User: The target is an anti-sigma factor antagonist from Chloroflexota: MELQTKQLNPQAVLIRINGRFDAAVVEQVKRVWIEDETIHFVVADLSETTFIDSIGLATLVSGLKSTRQRGGELILLKPTEPVKVILELTRMNMVFKMAATLDEVEALTKAS

The starting binder is a nanobody: EVQLVESGGGLVQAGGSLRLSCVASGITLGDSVMAWYRQPPGNERDWVATIFDDYGIYADSVKGRFTVSRDNAKNTLYLQMNSLEPEDTATYYCWDLMGMIWGQGTLVTVSS

Predicted starting complex, target first:
Amino acid sequence: MELQTKQLNPQAVLIRINGRFDAAVVEQVKRVWIEDETIHFVVADLSETTFIDSIGLATLVSGLKSTRQRGGELILLKPTEPVKVILELTRMNMVFKMAATLDEVEALTKAS
Amino acid sequence: EVQLVESGGGLVQAGGSLRLSCVASGITLGDSVMAWYRQPPGNERDWVATIFDDYGIYADSVKGRFTVSRDNAKNTLYLQMNSLEPEDTATYYCWDLMGMIWGQGTLVTVSS
């Protein structure tokens, strides 16, 4: 389980969660938008995420709250098949904007 | 043991208002991510709104017209529906992420 971040532009950060998205990583994920109010867009890169639980999902919802309060968005990028199943079973797949490619992400994070 | 029970549905004229309630038993609503979904006749269940803390997140089709809220002392989730339209006709369900359970649903019919 490991977290990587990449600044996409002055207001957008990509967070990649490798492995399990659960209580062990939640505080690190939250810090991205809690400690930097200039971040209006968060891209959660789930392409290497093997599992997400209800705590991980609630963390993503809290990030969606923060980004939308700042006029932005939280976007899910490339969820793995196990994560897609969890999103569908919990109906959270309807709450978030989804992207399949980095090009889609760049378009969504540049929106005016 | 754990149950969600919706109520407050009924027949209403277009332009009218209704408030739906979802009472939880066997679980405390406190930190839970909860949501309202609706199933129009003959269609799939669609997302309406999600609440985290006191922050509501809404589908585009209901934004500005519907408000989700909760009263933790009464263990109750609410959906205030204003400016109702015939396309809002559906069975409305509440959903709890932590328990991963649905209520039985309450029917809302909006006449033109």

Where do they meet?

Expert: On a mostly helical surface, along target residues Ser54 to Gln69 and Thr90 to Val95. Numbering is sequential along each chain, without an antibody scheme. The binder's CDR2 loop lies against target Val61 to Gln69, CDR3 reaches target Ser54, Leu57 and Thr90, and the framework covers target Arg91, Met94 and Val95. All structures and outcomes here are computed predictions, untested by experiment.

User: In CDR2, binder Phe52 rests against target Val61 and Ser62. Is predicted binding better with isoleucine in place of Phe52, or not?

Expert: Better, yes, and this design becomes the running best. Ile52 keeps both contacts and adds target Lys65, while binder Tyr37 picks up target Met94. A smaller aliphatic side chain may fit this helix more comfortably than a ring.

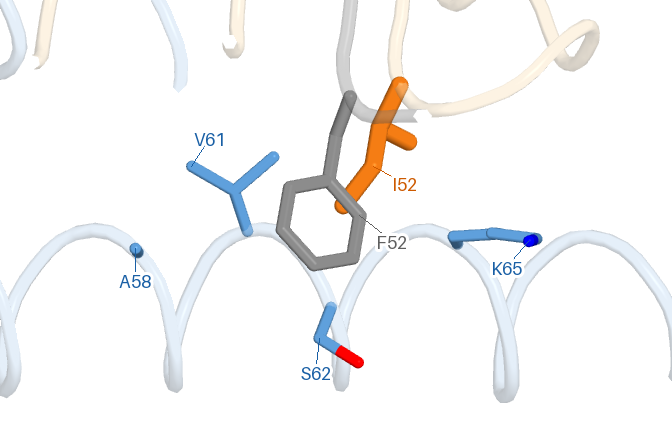
Isoleucine (orange) in place of Phe52 (gray), with target Ala58, Val61, Ser62 and Lys65 in blue. Here and below, any dashes link polar atoms that lie close in one sampled model; only those that persist from model to model count as bonds in the text.

User: Binder Tyr55 touches target Lys65 and Gln69. Is phenylalanine in place of Tyr55 predicted to improve on the running best?

Expert: No, it is a step backward. The binder adopts a different pose, with Phe55 against target Val61, Lys65 and Val95. The contacts do not explain why losing a hydroxyl moves it.

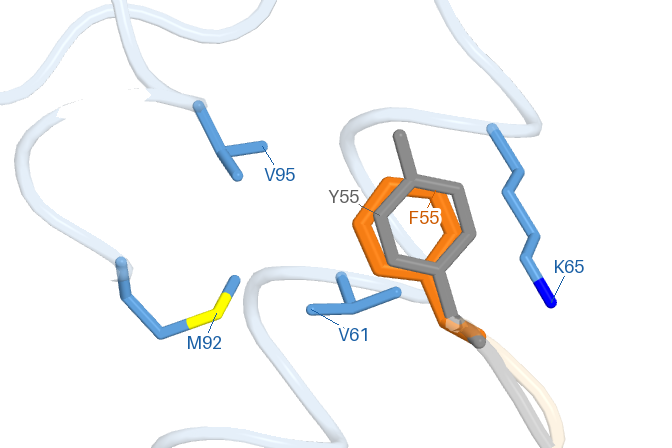
Phenylalanine in place of Tyr55 near target Val61, Lys65 and Val95, with the old binder overlaid on the new pose.

User: Binder Thr50 only grazes target Val61 and Val95, and binder Met100 contacts target Thr90. Is isoleucine in place of Thr50, with asparagine in place of Met100, an upgrade?

Expert: Yes, a predicted upgrade, and both mutations carry forward. Ile50 nestles against target Met92 and Val95, while Asn100 makes no lasting contact. Binder Tyr37 shifts its hydrogen bond from the backbone of target Arg91 to that of Thr90 and leaves Met94. Target Arg91 gains a salt bridge with binder Glu44 and loses binder Trp102. Better hydrophobic packing at position 50 is a plausible cause, but neither mutation is isolated.

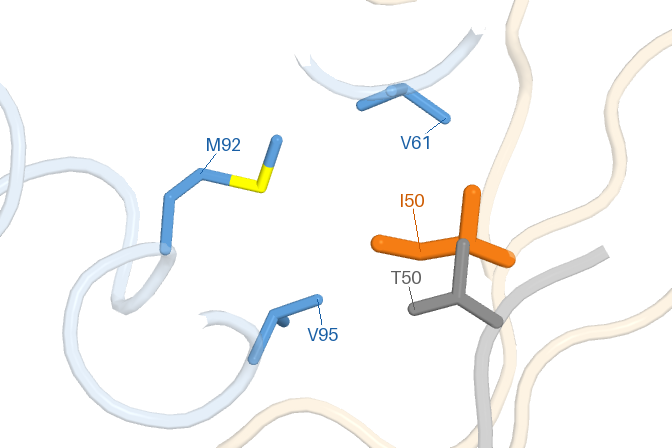
Isoleucine in place of Thr50, with target Val61, Met92 and Val95.

User: Binder Ile52 sits against target Val61, Ser62 and Lys65. Does tyrosine in place of Ile52 lose or gain affinity?

Expert: It loses a great deal of predicted affinity. Tyr52 touches the same residues, so the contacts alone give no reason. Since phenylalanine also trails isoleucine, aromatic bulk probably fits poorly here.

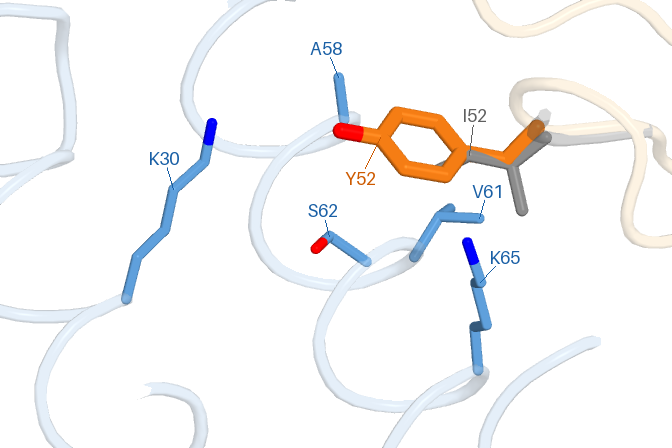
Tyrosine in place of Ile52, with target Val61, Ser62 and Lys65.

User: Binder Ile57 leans on target Leu64. Would you expect threonine in place of Ile57 to destabilise the complex?

Expert: Yes, it is likely to be severely destabilised, and no reliable pose emerges. Threonine is branched like isoleucine but shorter and polar, which presumably makes it a poor partner for the leucine.

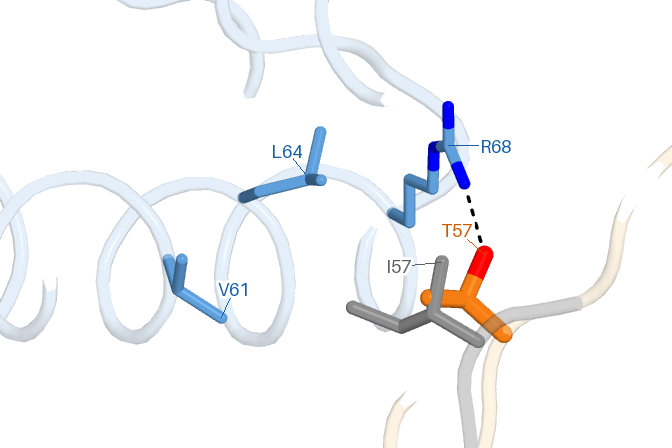
Threonine in place of Ile57, with target Val61, Leu64 and Arg68.

User: Up, down, or flat: binding with isoleucine in place of Tyr55, whose ring meets target Lys65 and Gln69?

Expert: Flat, as predicted, so tyrosine stays. Binder Ile55 keeps only target Lys65, and binder Ile57 adds target Lys65 and Arg68. Binder Ile50 loses target Met92, and binder Tyr37 returns its hydrogen bond to target Arg91. These gains and losses may cancel.

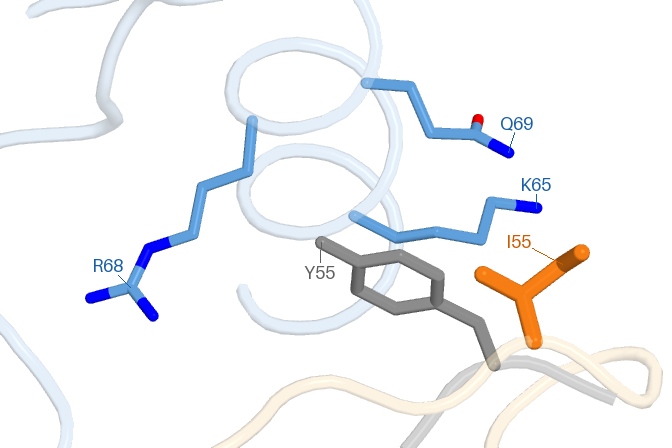
Isoleucine in place of Tyr55, with target Lys65, Arg68 and Gln69.

User: In CDR3, binder Leu97 now contacts target Leu57 and Ala58. Is binding better with aspartate in place of Leu97, or not?

Expert: It is predicted to be far worse, with no dependable placement of the binder. Burying a carboxylate against nonpolar side chains likely strips away its water without offering a compensating partner.

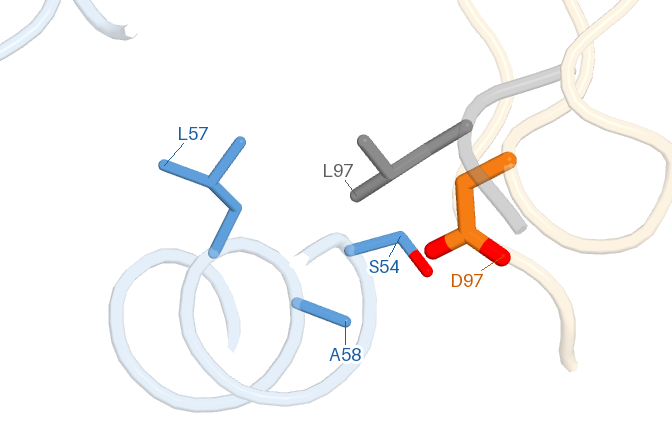
Aspartate in place of Leu97, overlaid on the earlier pose beside target Ser54, Leu57 and Ala58.

User: Is glutamate in place of Leu97, facing the same target Leu57 and Ala58, predicted to be an improvement?

Expert: No, a large step backward, and the pose is again uncertain. Extra reach does not help, suggesting that the charge is the trouble.

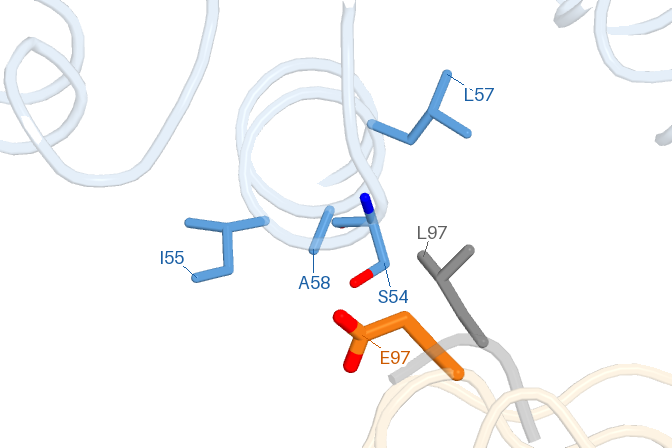
Glutamate in place of Leu97, overlaid on the earlier pose beside target Ser54, Ile55, Leu57 and Ala58.

User: Is isoleucine in place of Leu97 an upgrade at that contact with target Leu57 and Ala58?

Expert: Yes, a large predicted upgrade, and the new running best. Ile97 keeps target Ala58, leaves Leu57 and hydrogen-bonds through its own backbone to target Ser54. Binder Met98 moves from target Ser54 to Ala58, and binder Asn100 now touches that serine. Branching closer to the backbone may settle the loop into a better-fitting shape.

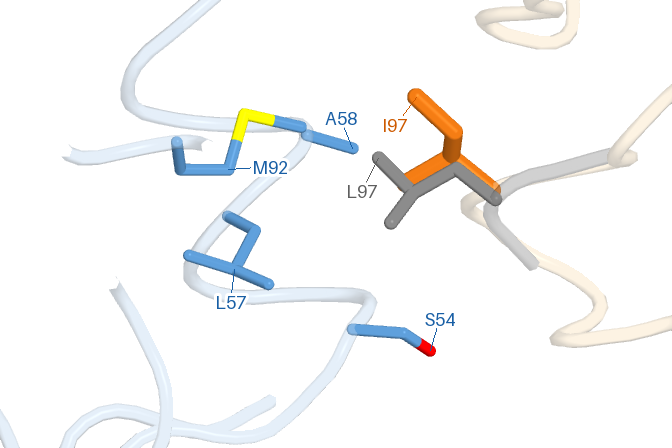
Isoleucine in place of Leu97, with target Ser54, Leu57, Ala58 and Met92.

User: With binder Met98 on target Ala58, does phenylalanine in place of Met98 lose or gain affinity?

Expert: Predicted affinity falls sharply, and there is no trustworthy pose. A rigid ring may not fit where flexible methionine does.

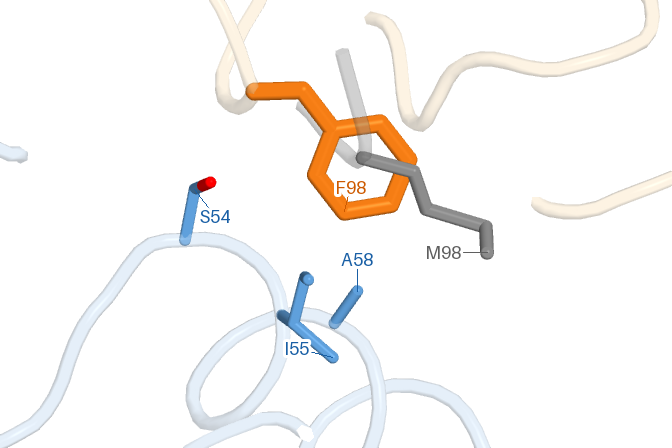
Phenylalanine in place of Met98, with target Ser54, Ile55 and Ala58.

User: Binder Ile52 covers target Val61, Ser62 and Lys65, and binder Tyr55 meets target Lys65 and Gln69. Would leucine in place of Ile52, plus phenylalanine in place of Tyr55, destabilise the complex?

Expert: No, predicted stability stays about the same, and neither mutation is kept. Leu52 retains target Ser62 and Lys65, while binder Ile50 takes over target Val61. Phe55 meets target Lys65, Arg68 and Leu64, the last of which binder Ile57 releases. Neighbouring hydrophobic side chains seem to cover for one another.

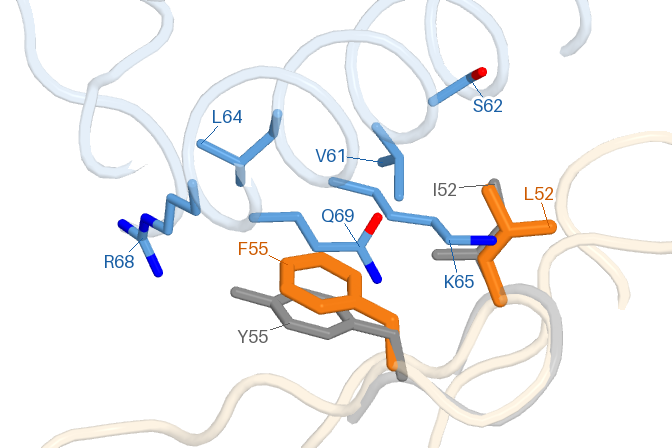
Leucine in place of Ile52 and phenylalanine in place of Tyr55, with target Val61, Ser62, Leu64, Lys65 and Arg68.

User: Binder Tyr55 still touches target Lys65 and Gln69, and binder Met98 touches target Ala58. Up, down, or flat: binding with phenylalanine in place of both?

Expert: Far down in the prediction, with no settled pose. Phenylalanine at 98 does similar damage alone, so it is probably enough to explain this.

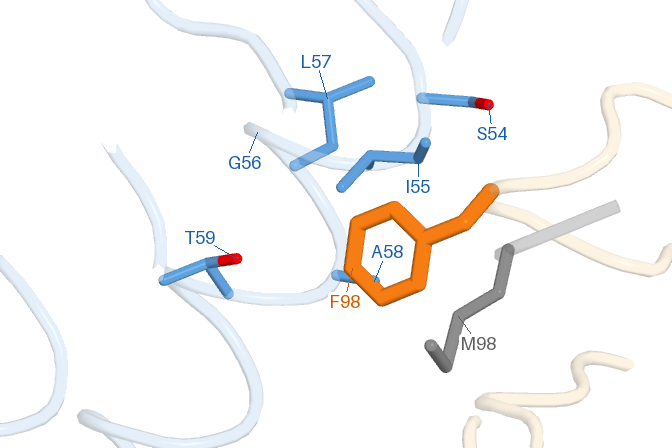
Phenylalanine in place of Met98, overlaid on the earlier pose beside target Ser54 through Thr59.

User: Starting from those same contacts, is binding better with glutamate in place of Tyr55 and histidine in place of Met98, or not?

Expert: It is predicted to be worse. Glu55 forms a salt bridge with target Lys65 and a hydrogen bond to Gln69, and His98 hydrogen-bonds to target Ser54. The framework also adds contacts with target Met94. However, binder Ile97 and Asn100 both lose target Ser54. The new polar bonds may not repay the disturbance to CDR3, though the two mutations cannot be separated.

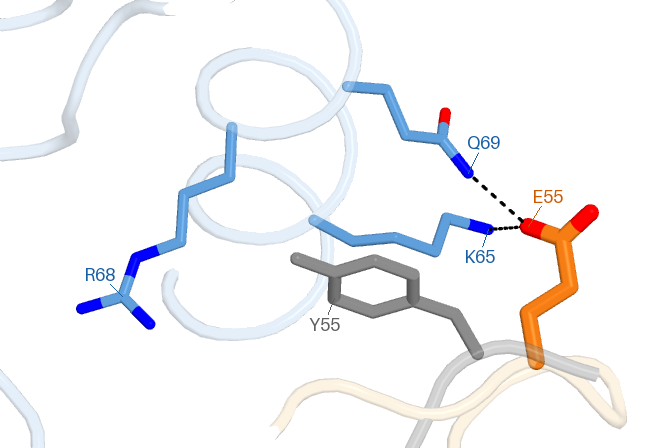
Glutamate in place of Tyr55, with target Lys65, Arg68 and Gln69.

User: Binder Asp53 forms a salt bridge with target Lys65, and binder Ile57 rests on target Leu64. Is tyrosine in place of Asp53, with lysine in place of Ile57, a predicted improvement?

Expert: No, a major step backward, and the binder cannot be placed reliably. One mutation removes the acid of the salt bridge, and the other puts a positive charge at a hydrophobic contact near target Arg68. Either or both could be responsible.

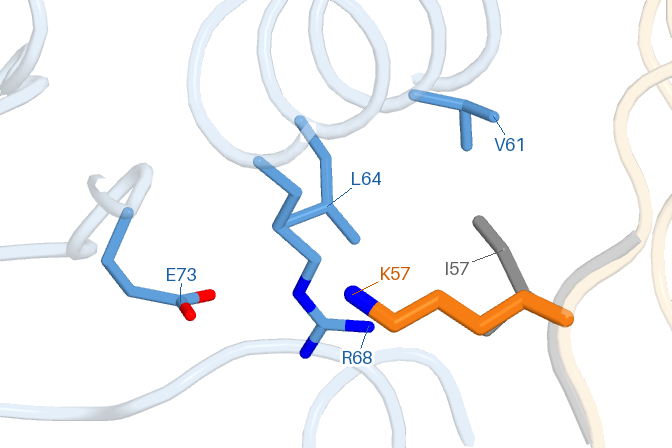
Lysine in place of Ile57, overlaid on the earlier pose beside target Val61, Leu64 and Arg68.

User: Binder Ile50 contacts target Met92 and Val95, and binder Met98 contacts target Ala58. Is methionine in place of Ile50, with leucine in place of Met98, an upgrade?

Expert: No, a steep predicted downgrade. Met50 keeps target Met92 but trades Val95 for Val61. Leu98 shifts to target Ser54 and Ile55, and binder Asn100 loses that serine. Both swaps remain hydrophobic, which points to shape at one position or both.

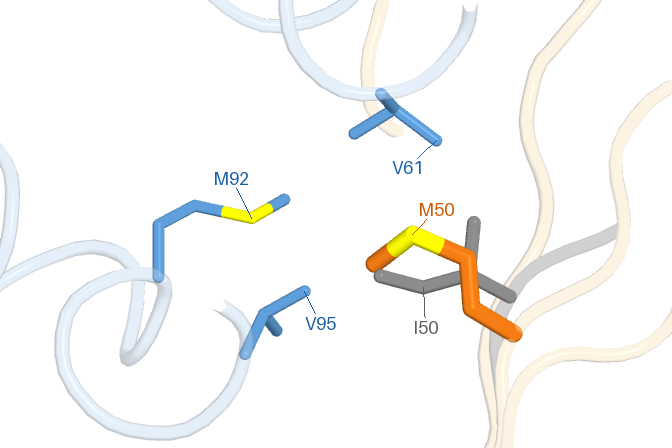
Methionine in place of Ile50, with target Val61, Met92 and Val95.

User: Does methionine in place of Ile50 alone, at that contact with target Met92 and Val95, lose or gain affinity?

Expert: It loses heavily in predicted affinity. Met50 again touches target Val61 and Met92, and binder Asn100 again leaves target Ser54. This mutation is therefore damaging by itself, perhaps because an unbranched chain fills the space beside target Val95 less well.

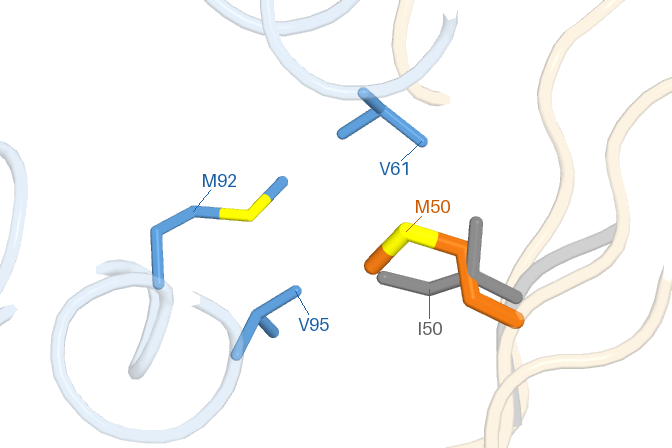
Methionine in place of Ile50 as a single mutation, with target Val61, Met92 and Val95.

User: On the current running best, would phenylalanine in place of Tyr55, which touches target Lys65 and Gln69, destabilise the complex?

Expert: No, modelled stability is about unchanged, so tyrosine remains. Phe55 keeps both contacts and adds target Arg68. The hydroxyl seems dispensable here. Since the same mutation hurts an earlier design, its effect apparently depends on the rest of the interface.

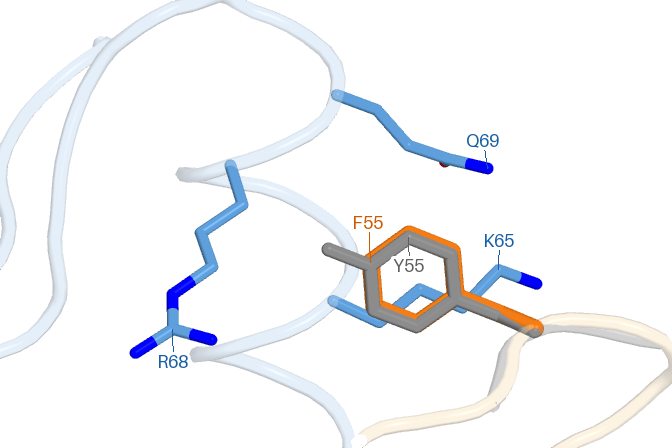
Phenylalanine in place of Tyr55, with target Lys65, Arg68 and Gln69.

User: Binder Trp95 lies against target Thr90 and Met92. Up, down, or flat: binding with tyrosine in place of Trp95?

Expert: Predicted binding goes down. Tyr95 has no consistent target contact, and binder Ile97 and Asn100 lose target Ser54, although CDR2 adds packing against target Lys65 and Arg68. The smaller ring probably cannot span the gap that tryptophan fills.

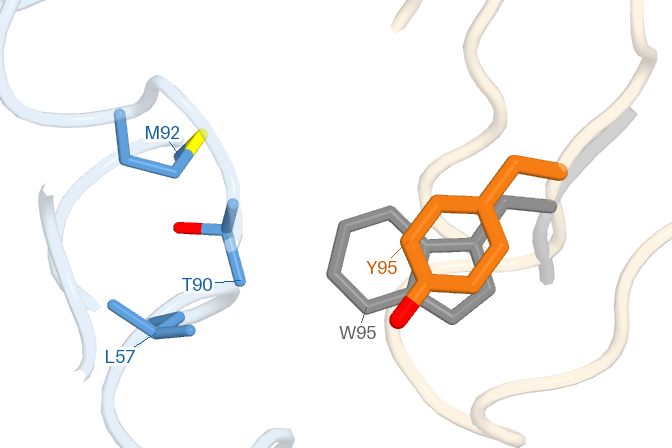
Tyrosine in place of Trp95, with target Leu57, Thr90 and Met92.

User: Is binding better or not with aspartate in place of Tyr55, the neighbour of target Lys65 and Gln69?

Expert: It is predicted to be much worse. Asp55 makes a salt bridge with target Lys65 but loses Gln69, while binder Ile57 adds target Lys65 and Arg68. Farther away, binder Ile97 loses its hydrogen bond and Met98 leaves target Ala58. As in the glutamate design, binder Tyr37 switches from target Thr90 to Arg91. An acid here may pull the binder out of its favored seating.

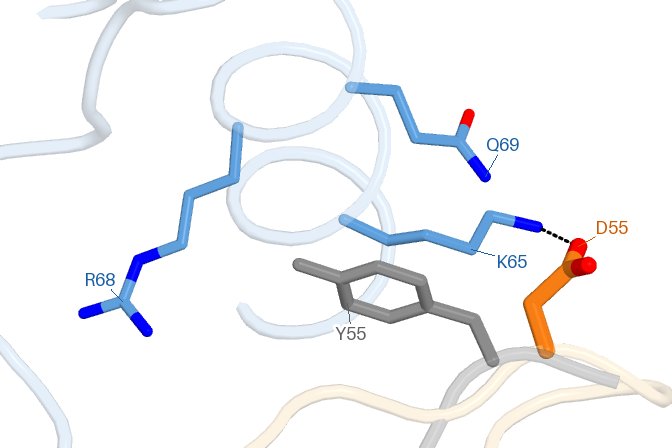
Aspartate in place of Tyr55, with target Lys65, Arg68 and Gln69.

User: Which design is best overall?

Expert: The one with isoleucine in place of Thr50, Phe52 and Leu97, and asparagine in place of Met100. It has a confidently modelled interface and is predicted to bind far better than the start.

Its sequence is: EVQLVESGGGLVQAGGSLRLSCVASGITLGDSVMAWYRQPPGNERDWVAIIIDDYGIYADSVKGRFTVSRDNAKNTLYLQMNSLEPEDTATYYCWDIMGNIWGQGTLVTVSS

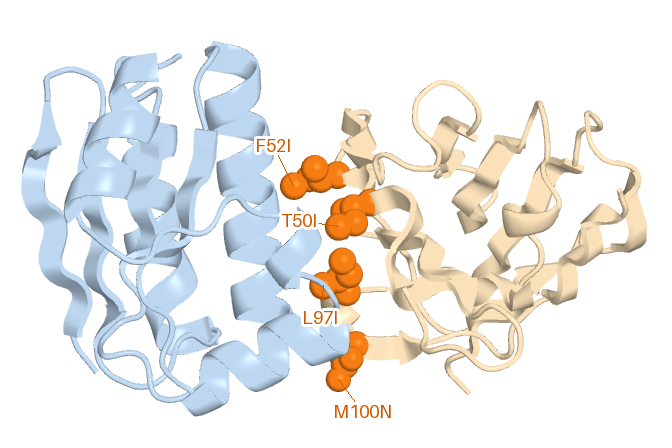
The final complex, with the target pale blue, the binder pale orange and the mutated side chains as orange spheres.

User: What does this target want from a binder?

Expert: The predictions favor compact, branched hydrophobic side chains: binder Ile50 on target Met92 and Val95, Ile52 on target Val61, Ser62 and Lys65, Ile57 on target Leu64, and Ile97 on target Ala58 with a backbone hydrogen bond to Ser54. They also favor a large tryptophan at binder position 95 and a flexible methionine at 98. Around these, binder Asp53 and Asp46 pair with target Lys65 and Arg91 respectively, and binder Tyr37 bonds to the backbone of target Thr90, though none is tested alone. Binder position 55 can tolerate isoleucine or phenylalanine, depending on the surrounding design.

The predictions disfavor acids at binder position 97, aromatic rings at 52 or 98, methionine at 50 and threonine at 57. They also disfavor designs with an acid at 55, even though it forms a new salt bridge.